The target is a DUF1844 domain-containing protein from a Planctomycetaceae bacterium: MTDETQPTSSEGADEAEARRRDLENLPPPRFETLIQILSTQAVVALGMVPGPNGEVTREMPLARHFIDLLAILEEKTKGNRTPEENRNIDTALHELRIAFTHTSNQLKK

The starting design is an 85-residue minibinder: DDEFDELDEEDMREILRIILHLLRMQFPDEFKEVGGDDSDDFIEDFLKFFEKNYDKFKRYFSVFFGGYDIAPFILKMLIKLAKLQ

The site spans two helical stretches of the target, around Glu32 to Val44 and Asn88 to Gln106, and a loop from Met48 to Gly54. The binder's first helix reaches both stretches, its third lies against the target's Gln36 to Val44, and the following loop and fourth helix meet the target's loop. All structures and binding effects here are computed predictions, not experimental findings.

## Design 1: D11E and Q26E

In silico, D11E with Q26E should leave affinity about unchanged. The binder's longer Glu11 keeps the hydrogen bond to target Gln106. Its Glu26 gives up one to target Gln36 and only grazes that region, suggesting the bond is dispensable. The starting design remains the incumbent.

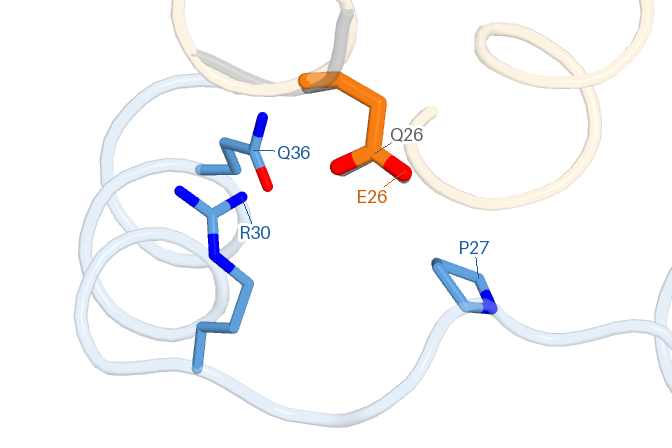
Q26E near target Pro27, Arg30 and Gln36, with the old side chain gray, the new one orange and target residues blue. These views use one predicted model apiece and draw its polar contacts as dashes; a bond that most other predictions lack is treated as absent in the text.

## Design 2: E14Q and M25K

The E14Q, M25K variant is predicted to bind far worse. In the binder's first helix, Gln14 loses target Met48 and the hydrogen bond to His102, while Lys25 loses target Ile35 and Gln36. Binder His21 also lets go of target Asn88 and Ala92. A charged tip may suit methionine's partly nonpolar niche poorly, though either mutation could contribute.

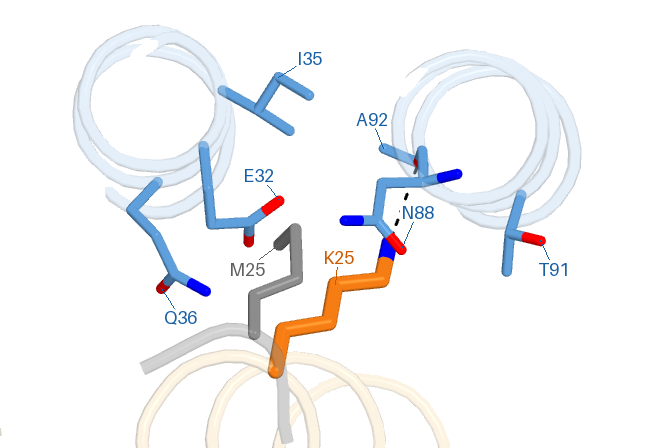
M25K among target Glu32, Ile35, Gln36 and Asn88.

## Design 3: L22I and Q26E

For L22I with Q26E, the predicted change is a large drop in binding. Binder Ile22 still touches target Gln36 but loses its backbone hydrogen bond to it, and binder Phe64 loses target Thr33, Gln36 and its bond to Thr40. New bonds from binder Glu26 to target Thr33 do not compensate. Since Q26E was tolerated in design 1, suspicion falls on isoleucine's branching near the backbone.

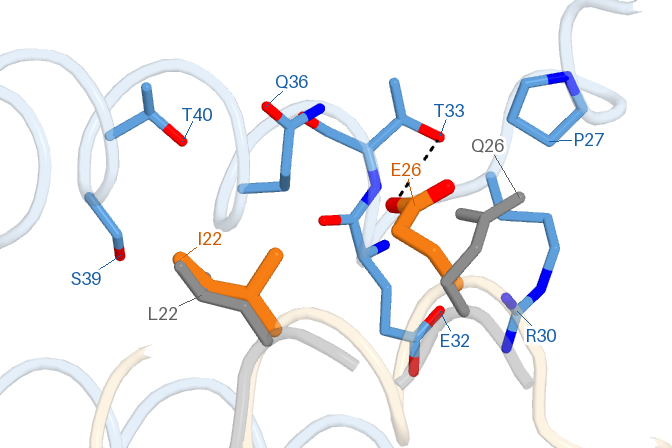
L22I and Q26E near target Thr33, Gln36 and Ser39.

## Design 4: Y60F and F65W

The modelled outcome of Y60F with F65W is a gain in binding. Both lie in the binder's third helix, where Phe60 packs against target Gln36 as tyrosine did. Trp65 keeps target Thr40, Val44 and Val49, reaches Gly51 and hydrogen-bonds to the backbone of Pro50. The larger ring and its NH donor plausibly explain the gain, although the mutations are not separated. Both carry forward in the new incumbent.

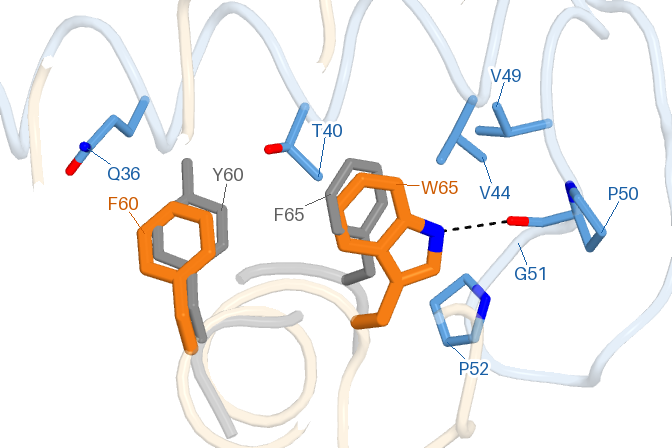
F65W and Y60F with target Gln36, Thr40, Val44, Val49 and Pro50.

## Design 5: R17K and M25K

It seems that R17K with M25K, placed in the incumbent, is highly unfavorable to predicted binding. The incumbent's Arg17 forms a salt bridge with target Glu95, but this variant yields no reliable pose to compare. R17K preserves the charge, so the recurring M25K is the likelier cause.

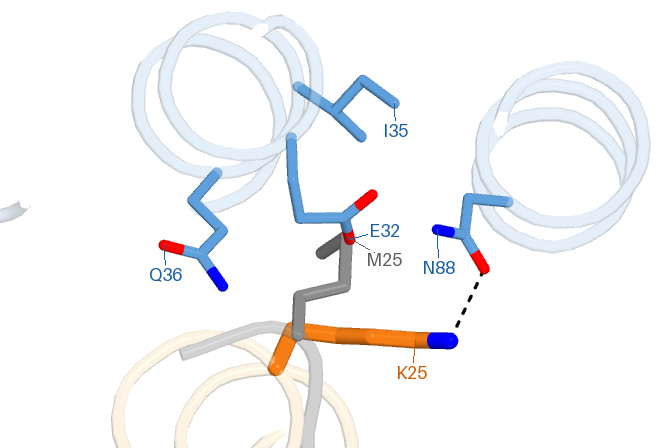
M25K with target Glu32, Ile35, Gln36 and Asn88.

## Design 6: F60Y and V63I

In this model, F60Y with V63I appears to leave the binder worse at binding. The restored Tyr60 still meets target Gln36, and binder Ile63 newly reaches target Asp22, Leu26 and Pro27. However, binder Phe64 loses target Thr40, binder Ile70 loses Val49, and the salt bridge goes. Added bulk at the edge may unseat more central packing.

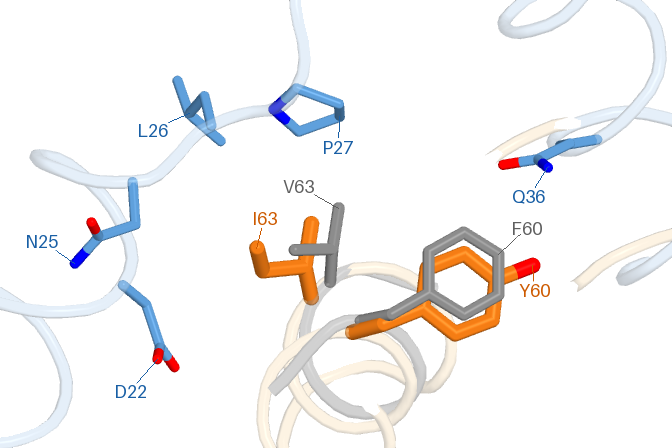
V63I and F60Y near target Asp22, Leu26, Pro27 and Gln36.

## Design 7: I18V and F64Y

In silico, I18V with F64Y should lower affinity sharply. The binder's shorter Val18 keeps target Val43 but no longer reaches Met48 or Glu95. Its Tyr64 keeps target Gln36 but loses Ile37 and Thr40, perhaps because the hydroxyl fits badly there. Packing thins on two binder helices at once, so blame cannot be divided.

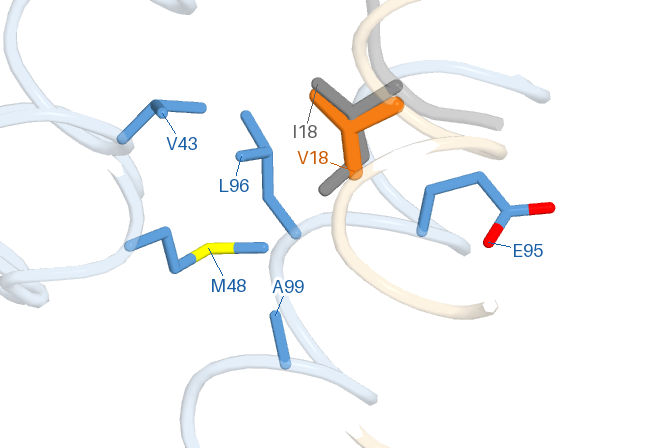
I18V with target Val43, Met48 and Glu95.

## Design 8: R17I and F60G

The R17I, F60G variant probably binds worse, going by the prediction. Binder Ile17 touches target Glu95 but cannot pair with its charge, and binder Gly60 has no side chain to offer target Gln36. Glycine may also destabilize the third helix.

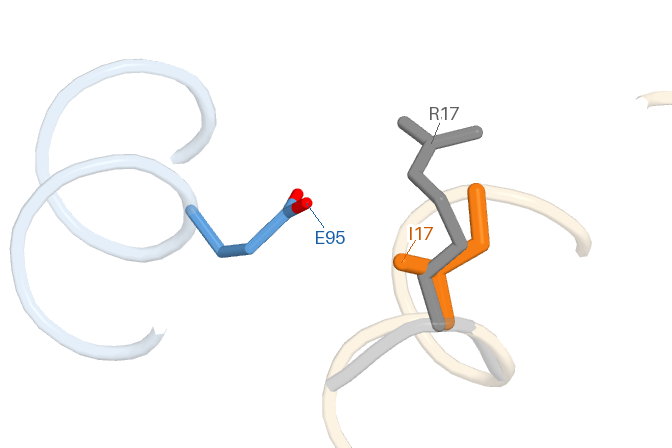
R17I beside target Glu95.

## Design 9: F60A and F64M

For F60A with F64M, predicted binding hardly changes. Binder Ala60 makes no lasting contact and Met64 only brushes target Thr40, while binder Ser62 and Val63 pick up target Asp22. Those contacts may compensate, and neither aromatic ring looks indispensable. The incumbent stays.

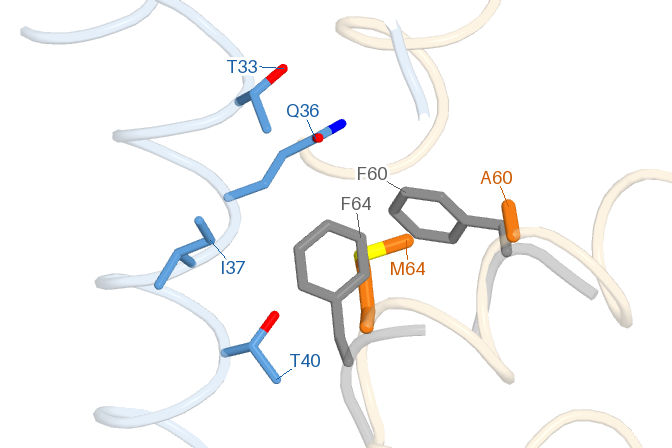
F64M and F60A near target Gln36, Ile37 and Thr40.

## Design 10: L22A and I70M

The computed outcome of L22A with I70M is a large loss of binding. Met70, in the binder's fourth helix, keeps target Val49 and Pro50. Binder Ala22 scarcely reaches target Gln36 and loses the backbone hydrogen bond, which makes the missing leucine the more likely culprit.

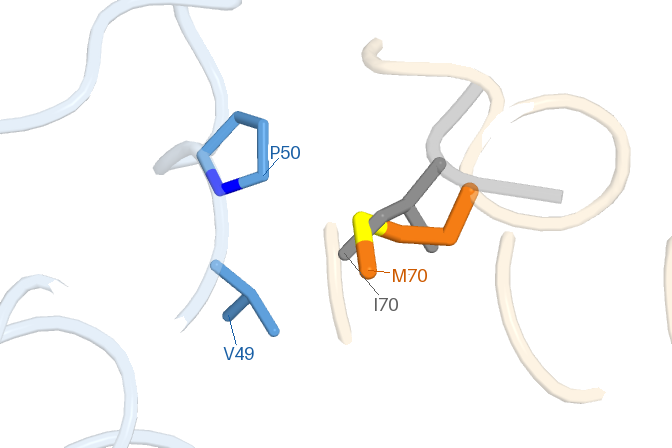
I70M against target Val49 and Pro50.

## Design 11: E14W and L22T

Placed in the incumbent, E14W with L22T seems very unfavorable to predicted binding. Binder Trp14 trades target Met48, Ala99 and His102 for Glu95 and Ile98, and nearby acidic binder residues change partners. Binder Thr22, branched like isoleucine, again touches target Gln36 without the backbone bond. Either change could be costly.

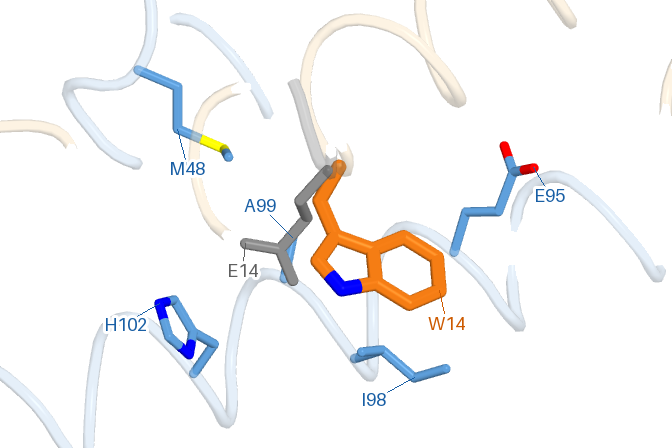
E14W among target Met48, Glu95, Ile98, Ala99 and His102.

## Design 12: I15T and Y68T

In this model, I15T with Y68T leaves binding no better or worse. Binder Thr15 still packs against target Met48. In the binder's loop, Thr68 gives up packing on target Pro50 but hydrogen-bonds to the backbone of Gly51, Pro52 and Gly54. Polar contacts apparently can stand in for the ring, but the pair is not kept.

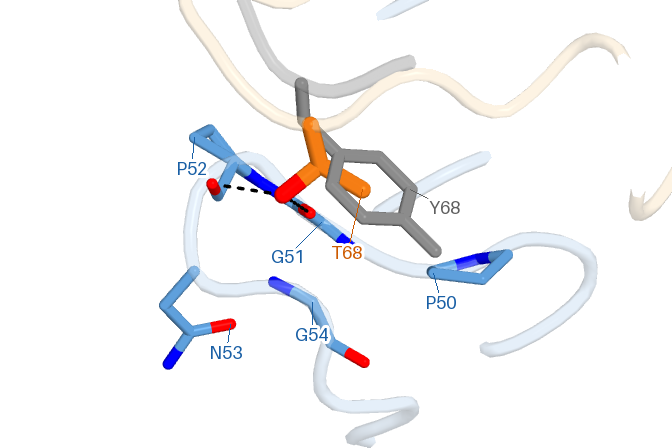
Y68T along target Pro50 to Gly54.

## Design 13: L22N and I70Y

In silico, L22N with I70Y should weaken affinity greatly. Binder Tyr70 adds a hydrogen bond to the backbone of target Pro50, but the polar Asn22 only skims target Gln36, Ser39 and Thr40. The pose shifts, and binder Phe64 loses target Ile37 and Thr40. Leucine may be needed to seat the helix, though the bulky tyrosine could also displace it.

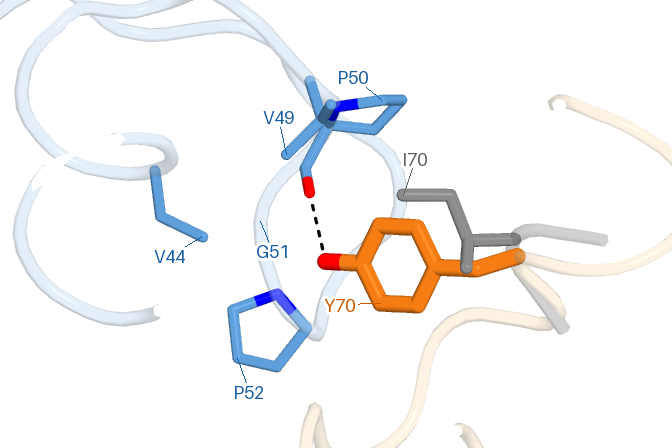
I70Y beside target Val49 and Pro50.

## Design 14: M25V and Q26T

The M25V, Q26T variant is expected to bind much worse. Binder position 26 is marginal before and after. Binder Val25 loses target Ile35 and Gln36, and the backbone bond from binder Leu22 to Gln36 disappears. Valine is uncharged, so methionine's reach and shape seem to matter as well as its nonpolar character.

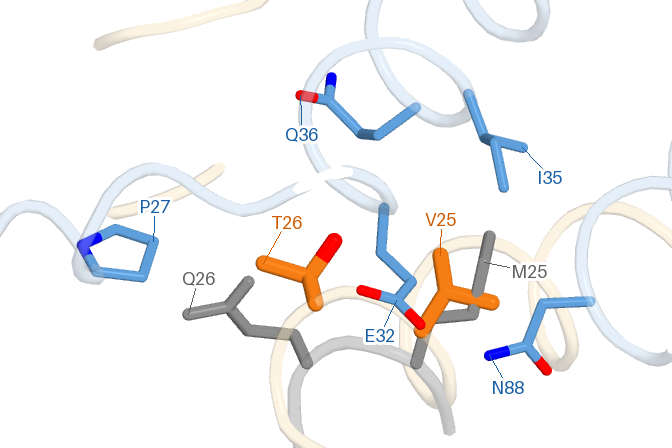
M25V and Q26T near target Pro27, Glu32, Ile35, Gln36 and Asn88.

## Design 15: I18Q and F73M

For I18Q with F73M, the prediction is a steep decrease in binding. No trustworthy pose emerges, so contacts cannot explain it. Binder Gln18 may bring an amide into a largely greasy patch by target Val43 and Met48, while binder Met73 removes a ring that lay on target Val49 and Pro50.

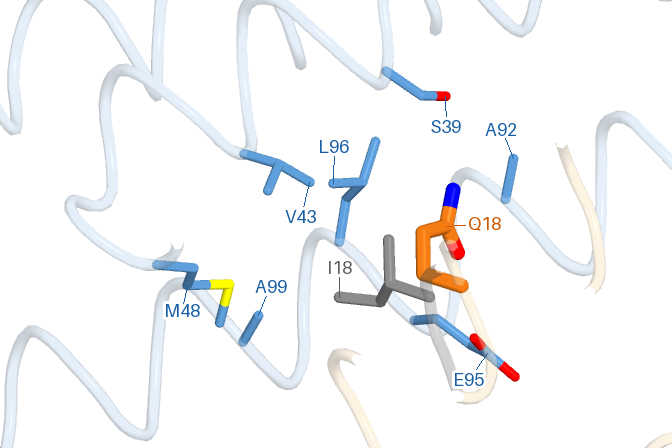
I18Q with target Val43, Met48, Glu95 and Leu96.

## Design 16: M25T and V63I

The modelled outcome of M25T with V63I is a severe loss of binding. Binder Thr25, like valine, keeps target Glu32 and Asn88 but falls short of Ile35 and Gln36. Binder Ile63 touches target Leu26, and binder Phe64 again leaves Thr40. V63I accompanied a smaller loss in design 6, suggesting that M25T adds damage.

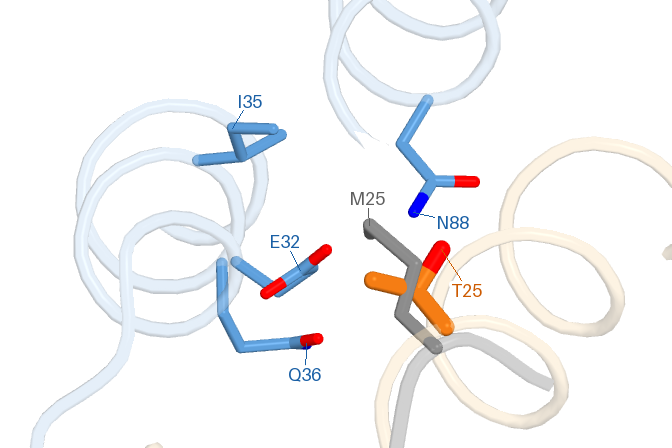
M25T among target Glu32, Ile35, Gln36 and Asn88.

## Design 17: R59K and F73I

It seems that R59K with F73I is inconsequential for predicted binding. Binder Lys59 gains target Asn25, while Ile73 keeps target Pro50 but loses Val49. Binder Ile70 also leaves the target's loop, but binder Phe4 moves onto its Met48, Val49 and Pro50, perhaps making up the difference. The incumbent stands.

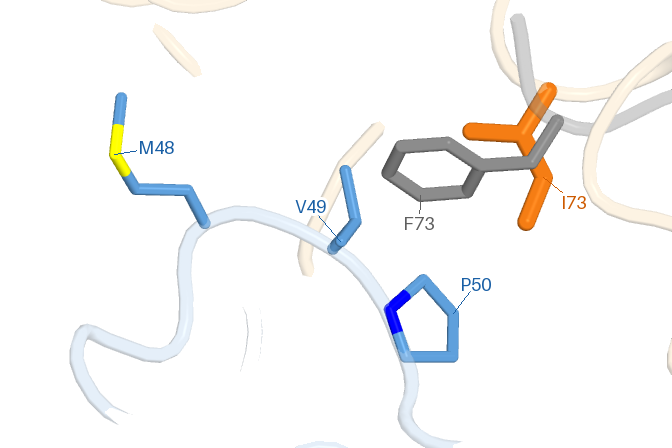
F73I near target Met48, Val49 and Pro50.

## Design 18: M25K and V63I

In this model, M25K with V63I leaves the binder far worse at binding. There is no dependable pose to inspect. M25K has now accompanied a large predicted loss with three different partners, which points strongly to the lysine.

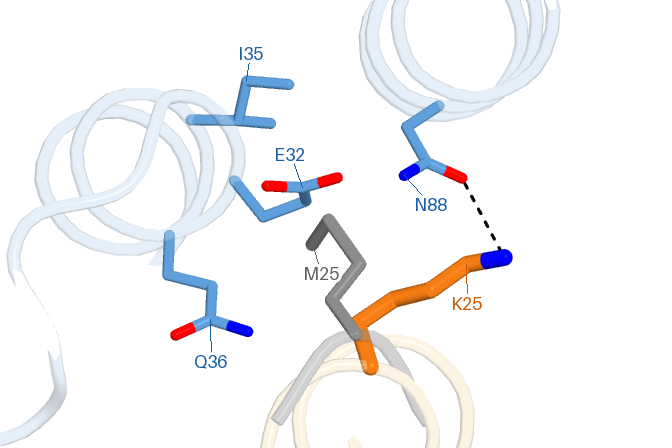
M25K beside target Glu32, Ile35, Gln36 and Asn88.

## Design 19: I15A and Y68H

In silico, I15A with Y68H should raise affinity. Binder Ala15 still touches target Met48, and His68 keeps target Pro52 and Gly54 while releasing Pro50. Binder Leu7 gains target Met48, which binder Ile18 loses, and binder Asp8 bonds to target Gln106. Yet the salt bridge goes, and binder Glu14 loses its bond to target His102 and nears the like-charged Glu95. The smaller side chains may let the binder settle differently, but the contacts do not clearly explain the gain. Both mutations are kept.

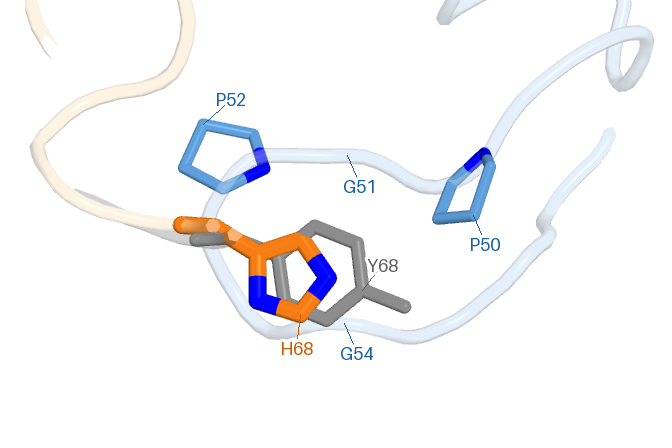
Y68H along target Pro50, Gly51, Pro52 and Gly54.

## What the target wants

The best design carries I15A, Y60F, F65W and Y68H, and is predicted to bind better than the start, with a confidently modelled interface: DDEFDELDEEDMREALRIILHLLRMQFPDEFKEVGGDDSDDFIEDFLKFFEKNYDKFKRFFSVFWGGHDIAPFILKMLIKLAKLQ

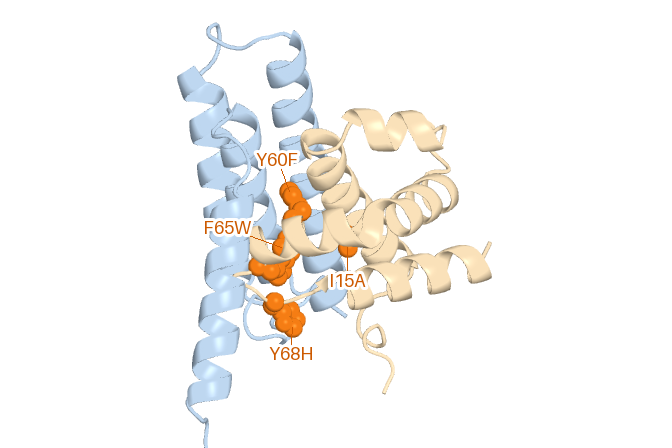
The final complex, with the target pale blue, the binder pale orange and side chains that differ from the start as orange spheres.

The predictions favor a nonpolar ridge on the binder's first helix: Ile18 against target Val43 and Leu96, Leu22 against Gln36, and Met25 reaching Ile35. Every replacement at these positions, whether shorter, differently branched or polar, came with a large predicted loss, though always alongside a second mutation. Binder Glu14 is also best left alone, on weaker evidence.

At the target's Val49 and Pro50 loop, the predictions favor a large ring with a hydrogen-bond donor, as binder Trp65 provides. Smaller residues suit binder positions 15 and 68, and there is some latitude at 60, 64 and 73. The salt bridge to target Glu95 appears optional. Avoid lysine at binder position 25, be wary of glycine at 60 and isoleucine at 63, and do not count on extra peripheral hydrogen bonds to repay lost central packing.